The target is a DUF1018 domain-containing protein.

Target sequence: MISTRQLKILQSLLVRRFNDREARLAFLSSLVCRELGSSKELTEDEAFKVLDWLGYNYSNEAYFDSHSTQHLSILAKCHELGWVHEATPRIPDLQRLGRWLLSKKCPVQKPLKEMTSKEVSKVIGALEKIIEKRYEKK

Starting nanobody (VHH), numbered sequentially along the chain: QVQLQESGGGLVQAGGSLRLSCAASGTTFNIIAEGWYRQAPGKEREFVATINSDGRTAYADSVKGRFTISRDNAKNTVYLQMNSLKPEDTAVYYCAVIGYSRRLEMYWGQGTQVTVSS

Folding the sequences together gives this model.
């Protein structure tokens, strides 16, 4: 099932391209190769494919405030998860983080900079659980 | 600019067959998906069938088992084989192409009339 944030981004991009609902649904149905009655019928994976074809920059979701200790904690967790650029491993991969922020695994469906402190804490907790599960499997 | 030329429509008796063709021409263009849509009088345009660049196909439930979409890459043409036609299939049939040059674009043909008589 498409996430709330994926749907919001997708609808915004499609409204700029197509003036009516018929055209938008025809576009999506052809692109994902199945009949759709609504953009809400997209799966999460289909929505990522459509956003990829539309050229969405996932780092838009992951822009952070360098003066926020909570945001810096998220970046540290990305590093611990190996969500880093291969050529420059000290730099977090904001595309990878942004893609995760769009997924249903993220408990908050907003760009990082738009989150309250309480919402950021939920995101930190979700990332901590992912890290814990990796250590349980070693 | 991509140009789509549809052909093969006409009048046919129920139970009959028609084959629609859609030839694409124009500037260089990476086709991602192609499809057929139809619009009956007083109704919204509806999905009929699609084929993507990988050769995967999808059909509306109302046409499954009766209609077949296919593509001839050498001719840059997509076909819709319509068998066991019903009066409910009466509509204007539109070809559509999704492709990429500088950005993702969708193009429509002008439509071809299909009329199925009882």
């Amino acid at each position: 099932m498409i996430s709330t944030r994926q749907l919001k981004i997708l609808q915004s991009l499609l409204v700029r391209r197509f003036n009516d609902r018929e055209a938008r649904l025809a576009f999506l149905s052809s692109l994902v190769c199945r009949e759709l009655g609504s953009s809400k019928e997209l799966t999460e994976d289909e929505a990522f494919k459509v956003l990829d074809w539309l050229g969405y920059n996932y780092s838009n979701e992951a822009y952070f405030d360098s003066h926020s200790t909570q945001h810096l904690s998220i970046l540290a967790k990305c590093h611990e998860l190996g969500w880093v650029h291969e050529a420059t491993p000290r730099i977090p991969d904001l595309q990878r983080l942004g893609r995760w922020l769009l997924s249903k695994k993220c408990p908050v469906q907003k760009p990082l900079k738009e989150m309250t402190s309480k919402e950021v804490s939920k995101v930190i907790g979700a990332l901590e659980k992912i890290i814990e599960k990796r250590y349980e499997k070693k | 600019q991509v140009q789509l030329q549809e052909s093969g429509g006409g009048l046919v008796q129920a139970g009959g067959s028609l084959r629609l063709s859609c030839a694409a021409s124009g500037t260089t263009f990476n086709i991602i998906a192609e499809g057929w849509y139809r619009q009956a009088p007083g109704k919204e345009r509806e999905f009929v069938a699609t084929i993507n660049s990988d050769g995967r196909t999808a059909y509306a439930d109302s046409v499954k088992g009766r209609f077949t979409i296919s593509r001839d890459n050498a001719k840059n043409t997509v076909y819709l084989q319509m068998n066991s036609l019903k009066p409910e299939d009466t509509a204007v049939y539109y070809c559509a192409v999704i492709g990429y040059s500088r950005r993702l674009e969708m193009y429509w043909g002008q439509g071809t009339q299909v009329t199925v008589s009882s």

All structures and binding outcomes here are computational predictions rather than measurements.

In the N52D, R103Y variant, the predicted interaction with the target is greatly weakened. In the starting binder, N52 of CDR2 grazes target C33, and R103 of CDR3 lies near another positive charge, target R17. Tyrosine would remove that repulsion, but the variant has no reliable placement on the target, and neither mutation can be blamed separately. The starting design remains the running best.

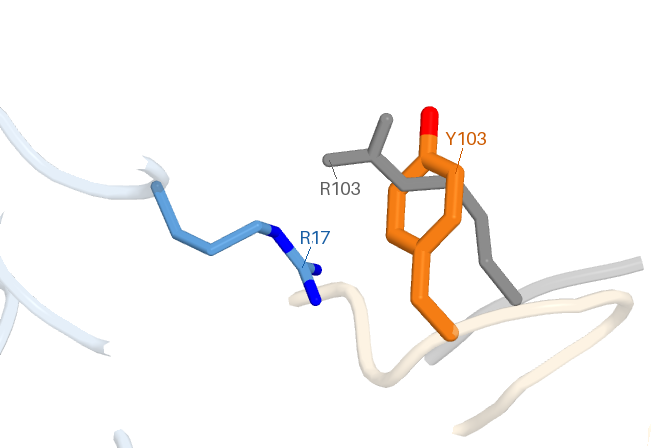
R103Y beside target R17, with the variant laid onto the earlier pose, the old side chain in gray, the new one in orange and the target in blue. Here and below, any dashes link polar atoms that lie close in one sampled model; only those that persist from model to model count as bonds in the text.

The L104E variant, built from the running best, is predicted to be by far the weaker binder. Binder L104, in CDR3, rests against target F27 and W53 while its backbone hydrogen-bonds to target R17. With glutamate, no dependable pose emerges. Burying a carboxylate against aromatic rings probably costs hydration that nothing repays.

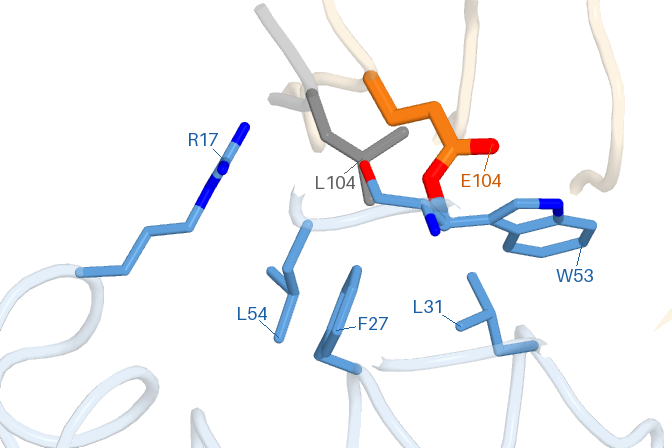
L104E among target R17, F27, L31, W53 and L54.

With I32L and L104K together, predicted binding deteriorates. Binder I32, in CDR1, shares target W53 with binder L104, so both mutations alter the packing around one ring. The variant's placement is uncertain. A charge at position 104 is again a plausible liability, although the reshaped side chain at 32 may contribute.

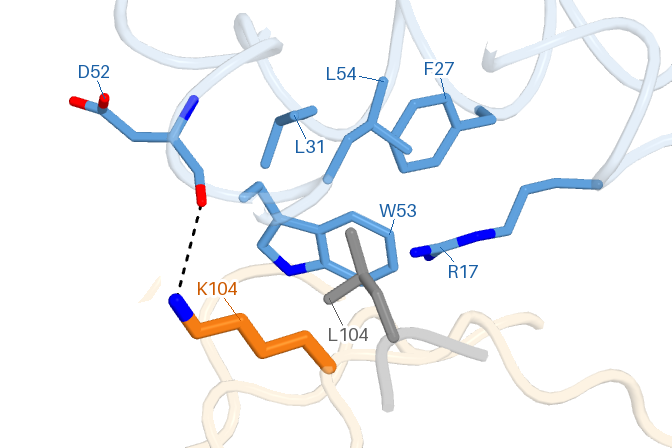
L104K among target R17, F27, L31, D52, W53 and L54.

For the L104V variant, the modelled interface binds better. Valine keeps the contacts with target F27 and W53 and the backbone hydrogen bond to target R17, while binder Y100 now also settles against W53. The shorter side chain preserves the nonpolar character of the site and may let CDR3 fit differently around it. This design becomes the running best.

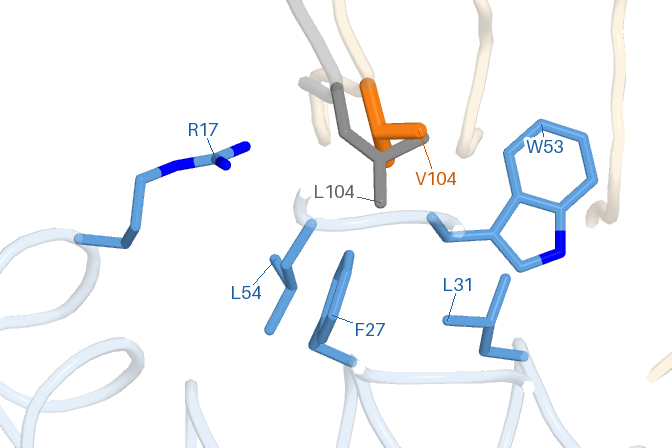
L104V among target R17, F27, L31, W53 and L54.

In the A58Y, Y100F variant, the computed interaction is sharply weakened. Binder A58, in CDR2, lies against target C33, and binder Y100 against target W53. One mutation replaces a methyl group with a large aromatic side chain, and the other removes a hydroxyl. Crowding at 58 is a reasonable suspicion, but the complex is poorly defined and the two effects cannot be separated.

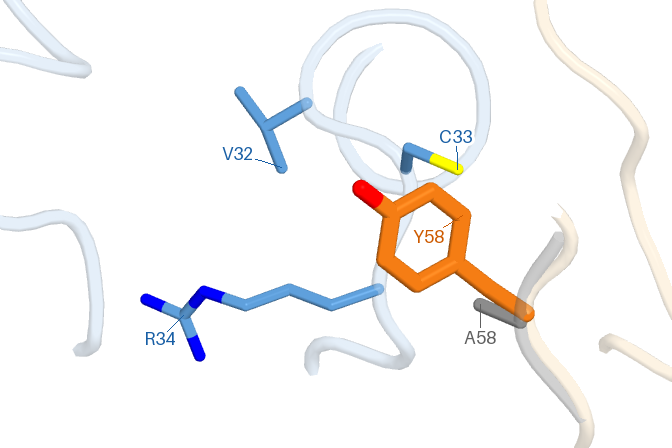
A58Y near target V32, C33 and R34, with the variant laid onto the earlier pose.

With A33P, predicted binding deteriorates severely. Binder A33, in CDR1, sits against target S30, and the proline variant finds no convincing position. Proline restricts the backbone and removes its amide hydrogen, either of which could disturb the shape that presents this small residue to the target helix.

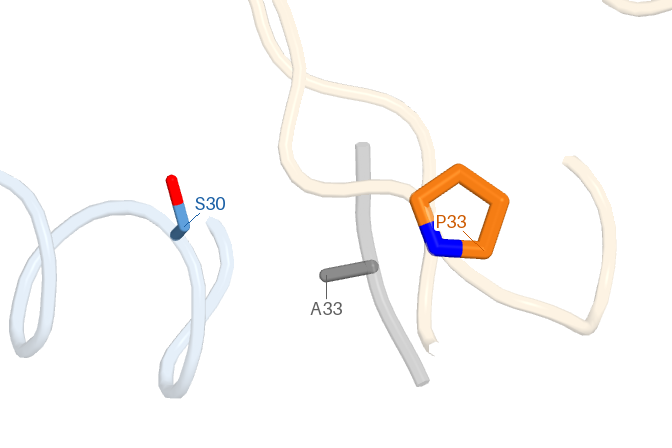
A33P beside target S30, with the variant laid onto the earlier pose.

The A58G variant, built from the running best, is predicted to be the stronger binder. Losing the methyl group leaves only a marginal contact with target C33, but binder F47 gains packing against target R34, and binder R103 against target R17. Less bulk at 58 may allow the surrounding surfaces to seat more closely. A58G is carried forward with L104V.

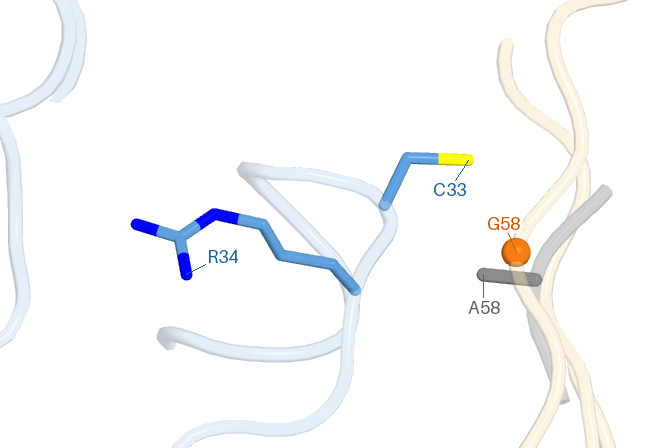
A58G beside target C33 and R34.

For the N52R variant, the modelled interface binds worse. Where asparagine only brushes target C33, arginine lies against it and hydrogen-bonds to the backbone of target L31. Binder A33 and M106 also gain contact with target S30 and F18, respectively. However, binder E46 now approaches target E35. That repulsion may offset the gains, though the contacts do not clearly explain the loss.

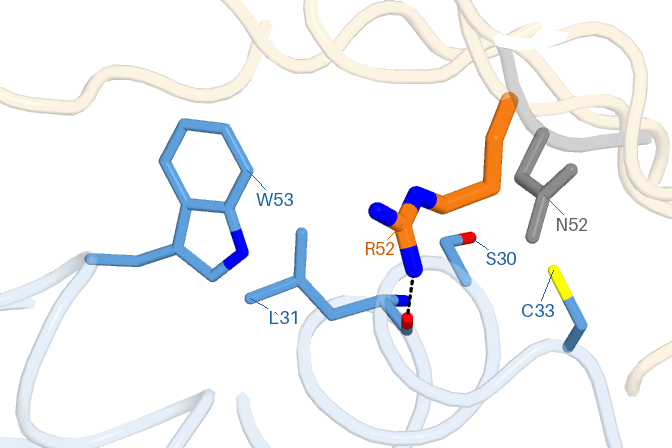
N52R among target S30, L31, C33 and W53.

In the A33L, G58I variant, the predicted interaction is greatly weakened. In the running best, binder A33 and G58 only skim target S30 and C33, respectively. Larger hydrophobic side chains could in principle extend those contacts, yet the variant has no credible pose. At least one site probably lacks room, since a light contact need not mean an empty pocket.

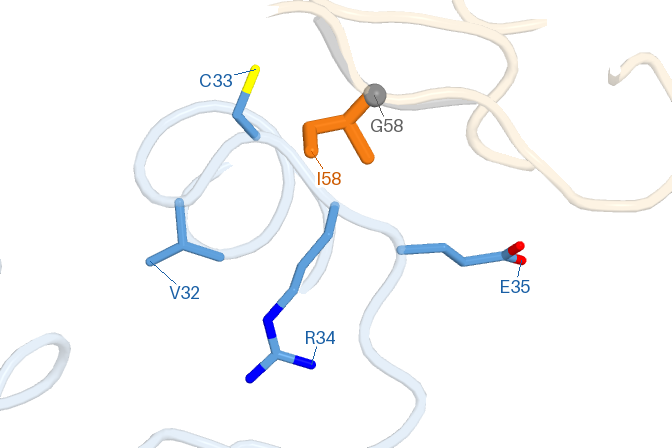
G58I near target V32, C33, R34 and E35, with the variant laid onto the earlier pose.

The I32W variant is predicted to be a much weaker binder than the running best. Binder I32 leans on target W53, and with tryptophan in its place the complex cannot be modelled reliably. Both side chains are hydrophobic, so the likely difficulty is shape: a broad, rigid indole may not fit where a compact branched group does.

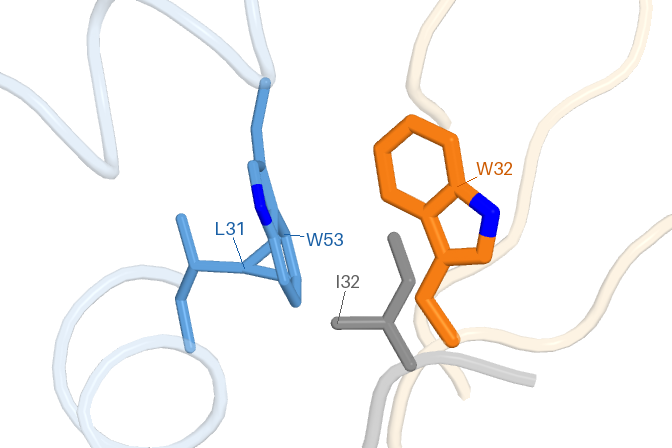
I32W beside target L31 and W53.

With R56W and V104F together, computed binding deteriorates steeply. Binder R56, in CDR2, hydrogen-bonds to the backbone of target V32, while binder V104 occupies the patch formed by target F27 and W53. No trustworthy arrangement is found for the variant. Either new ring could be too bulky for its surroundings, and this design does not tell which.

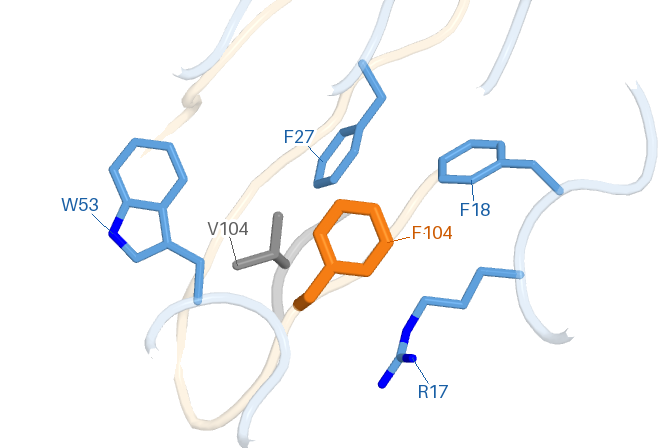
V104F among target R17, F18, F27 and W53.

For the R56L variant, the modelled interface binds about as well as before. Leucine gives up the hydrogen bond to target V32 and instead meets target C33, as binder N52 now does too. Nonpolar contact appears to compensate for the lost polar one, suggesting that arginine is dispensable here. The running best keeps R56.

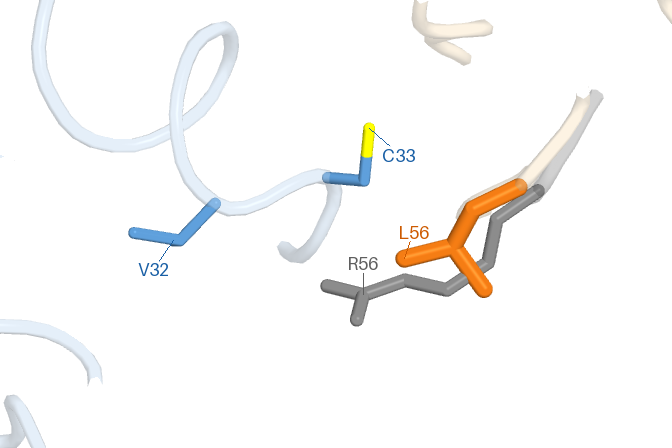
R56L beside target V32 and C33.

In the R56W, M106Y variant, the predicted interaction is severely weakened. Binder M106, in CDR3, lies across target A26 and F27, where its flexible chain may follow the helix surface better than a tyrosine ring can. The arginine that bonds to target V32 is also gone, and the pose is unresolved. Both designs containing R56W fare badly, but neither tests it alone.

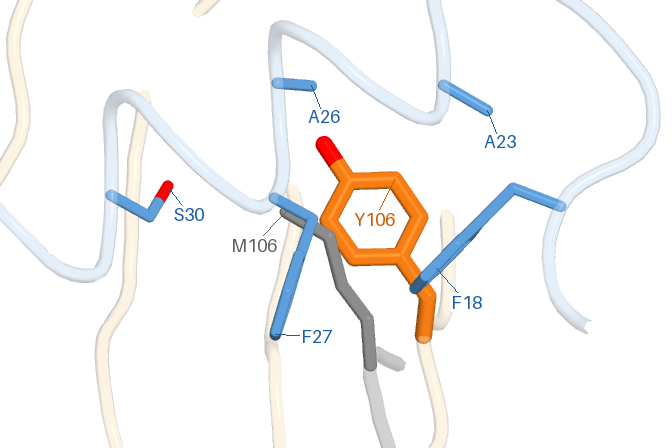
M106Y among target F18, A23, A26, F27 and S30.

The I98P variant, built from the running best, is predicted to be much the weaker binder. Binder I98, in CDR3, covers target F27, S30 and L31 in the middle of the interface. The variant cannot be placed with confidence. Proline probably both sacrifices this packing and distorts the backbone at the base of the loop.

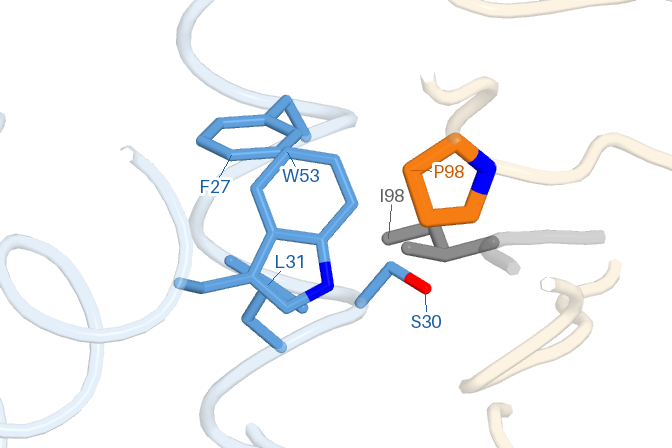
I98P among target F27, S30, L31 and W53.

With I51A and R56E together, predicted binding improves. Binder position 51, in CDR2, has only a faint contact with target C33 before and after. Glutamate at 56 trades the hydrogen bond to target V32 for packing on C33 and a salt bridge with target K49. Binder A33 gains contact with target S30 and L31, and binder N52 bonds to the L31 backbone, while binder I98 loses target S30 and binder V104 loses target W53. Charge pairing may help, but so may a repositioning of CDR2 caused by I51A. Both mutations enter the running best.

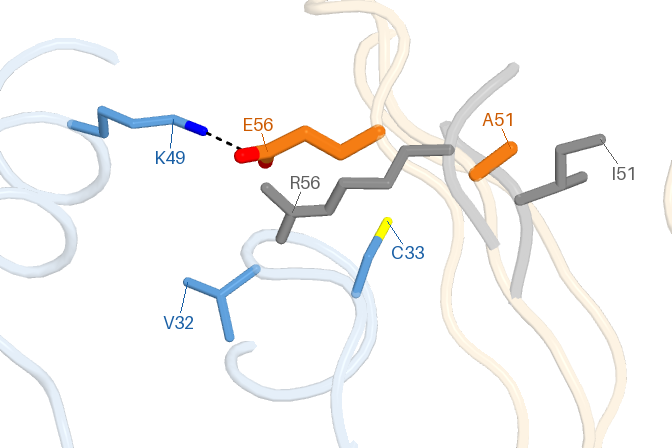
R56E and I51A near target V32, C33 and K49.

For the D54K, E56R variant, the modelled interface binds worse. Binder D54 and E56, both in CDR2, each form a salt bridge with target K49, and reversing their charges removes that pairing. K54 finds no stable partner, while R56 stays on target C33 but sits near the positive target R34. Binder A33 and N52 lose their hold on target L31, although binder I98 and V104 regain target S30 and W53. Poorer charge complementarity is a likely cause, with each mutation's share unknown.

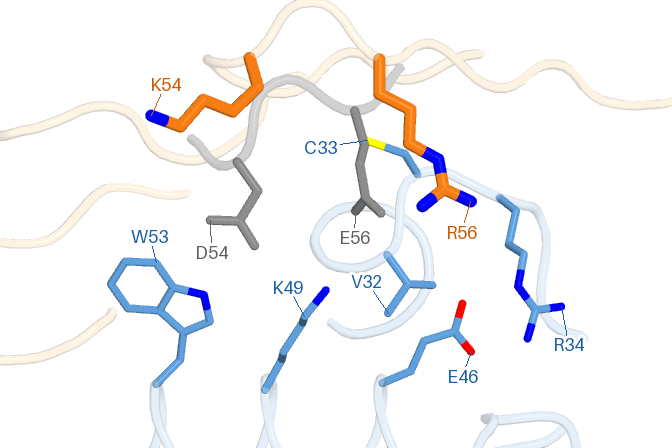
E56R and D54K among target V32, C33, R34, E46, K49 and W53.

In the G58F variant, the computed interaction is greatly weakened. Glycine lies at the edge of target C33, whereas phenylalanine contacts target R17, F18 and W53 because the whole binder adopts a different pose. The ring apparently cannot be accommodated in the original arrangement. This single mutation supports what the paired changes at 58 suggest: the position needs to stay small.

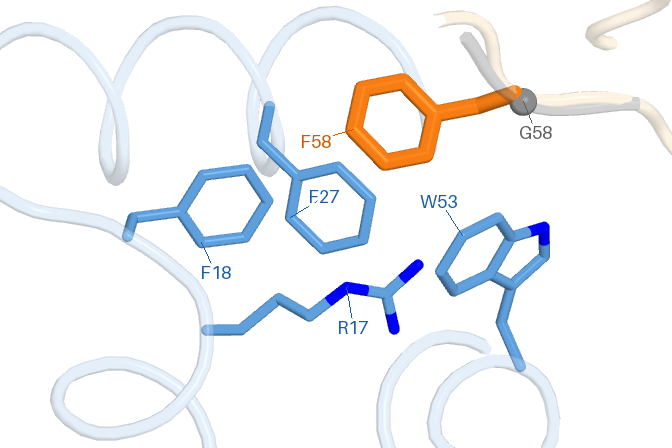
G58F near target R17, F18, F27 and W53, with the old binder laid onto the new pose.

The E56K, V104L variant, built from the running best, is predicted to be the stronger binder. Lysine keeps the contact with target C33 but forfeits the salt bridge to target K49. Whereas valine in this background reaches only target F27, leucine spans target F27, W53 and L54 and makes the backbone hydrogen bond to target R17. Binder D54 also gains packing on target W53, and binder Y100 bonds to that residue's backbone. These gains may outweigh the lost salt bridge, though neither mutation is isolated. Since valine wins the earlier comparison, the best size at 104 may depend on the surrounding residues. Both mutations are kept.

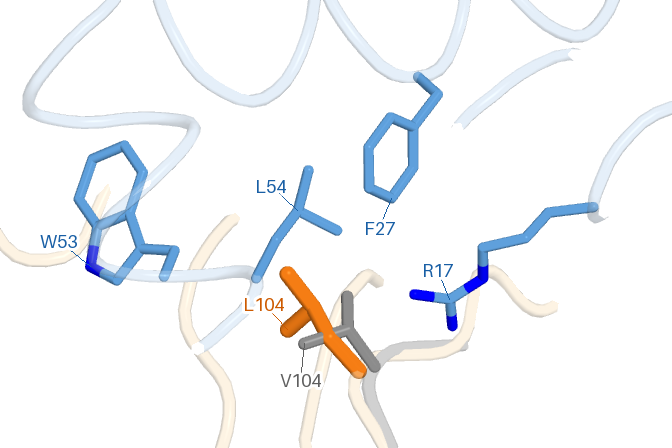
V104L among target R17, F27, W53 and L54.

This design is the best overall, with a confidently modelled interface and far better predicted binding than the start. Its net mutations are I51A, R56K and A58G, with position 104 back at leucine.

Final sequence: QVQLQESGGGLVQAGGSLRLSCAASGTTFNIIAEGWYRQAPGKEREFVATANSDGKTGYADSVKGRFTISRDNAKNTVYLQMNSLKPEDTAVYYCAVIGYSRRLEMYWGQGTQVTVSS

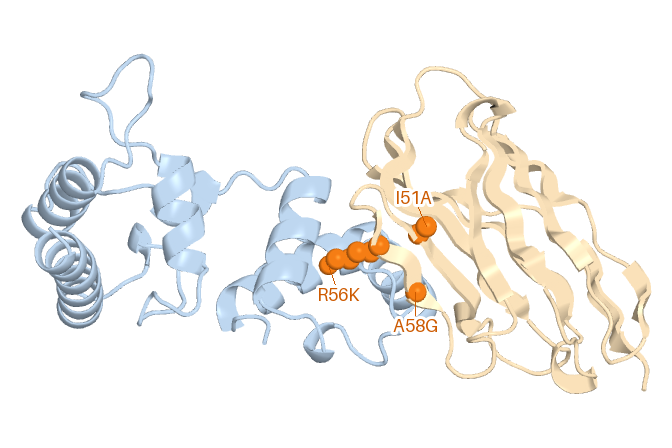
The whole final complex, with the target in pale blue, the binder in pale orange and side chains that differ from the start as orange spheres.

The predictions favor a binder that covers the target's helical patch of F27, L31, W53 and L54 with medium-sized aliphatic side chains: isoleucine at 32 and 98, leucine or valine at 104, and methionine at 106, which also reaches target F18 and A26. A small A33 fits against target S30 and L31. Hydrogen bonds surround this core, from binder N52, Y100 and the backbone of 104 to target L31, W53 and R17, respectively. The binder's framework adds contacts that no mutation tests, with Y37 bonding to target A26 and S30, W108 resting on target A26, and F47 lying against target S29, R34 and E35.

Facing the target's C33 loop, the predictions favor glycine at binder position 58, and the best design retains an acidic D54 paired with target K49. Binder position 56 is more permissive, accommodating arginine, leucine, glutamate or lysine in suitable backgrounds. The changes to avoid are bulk at 58, tryptophan at 32, proline at 33 or 98, arginine at 52 and charge at 104. New aromatic rings at 56, 104 and 106 are also suspect, although that evidence comes only from paired mutations.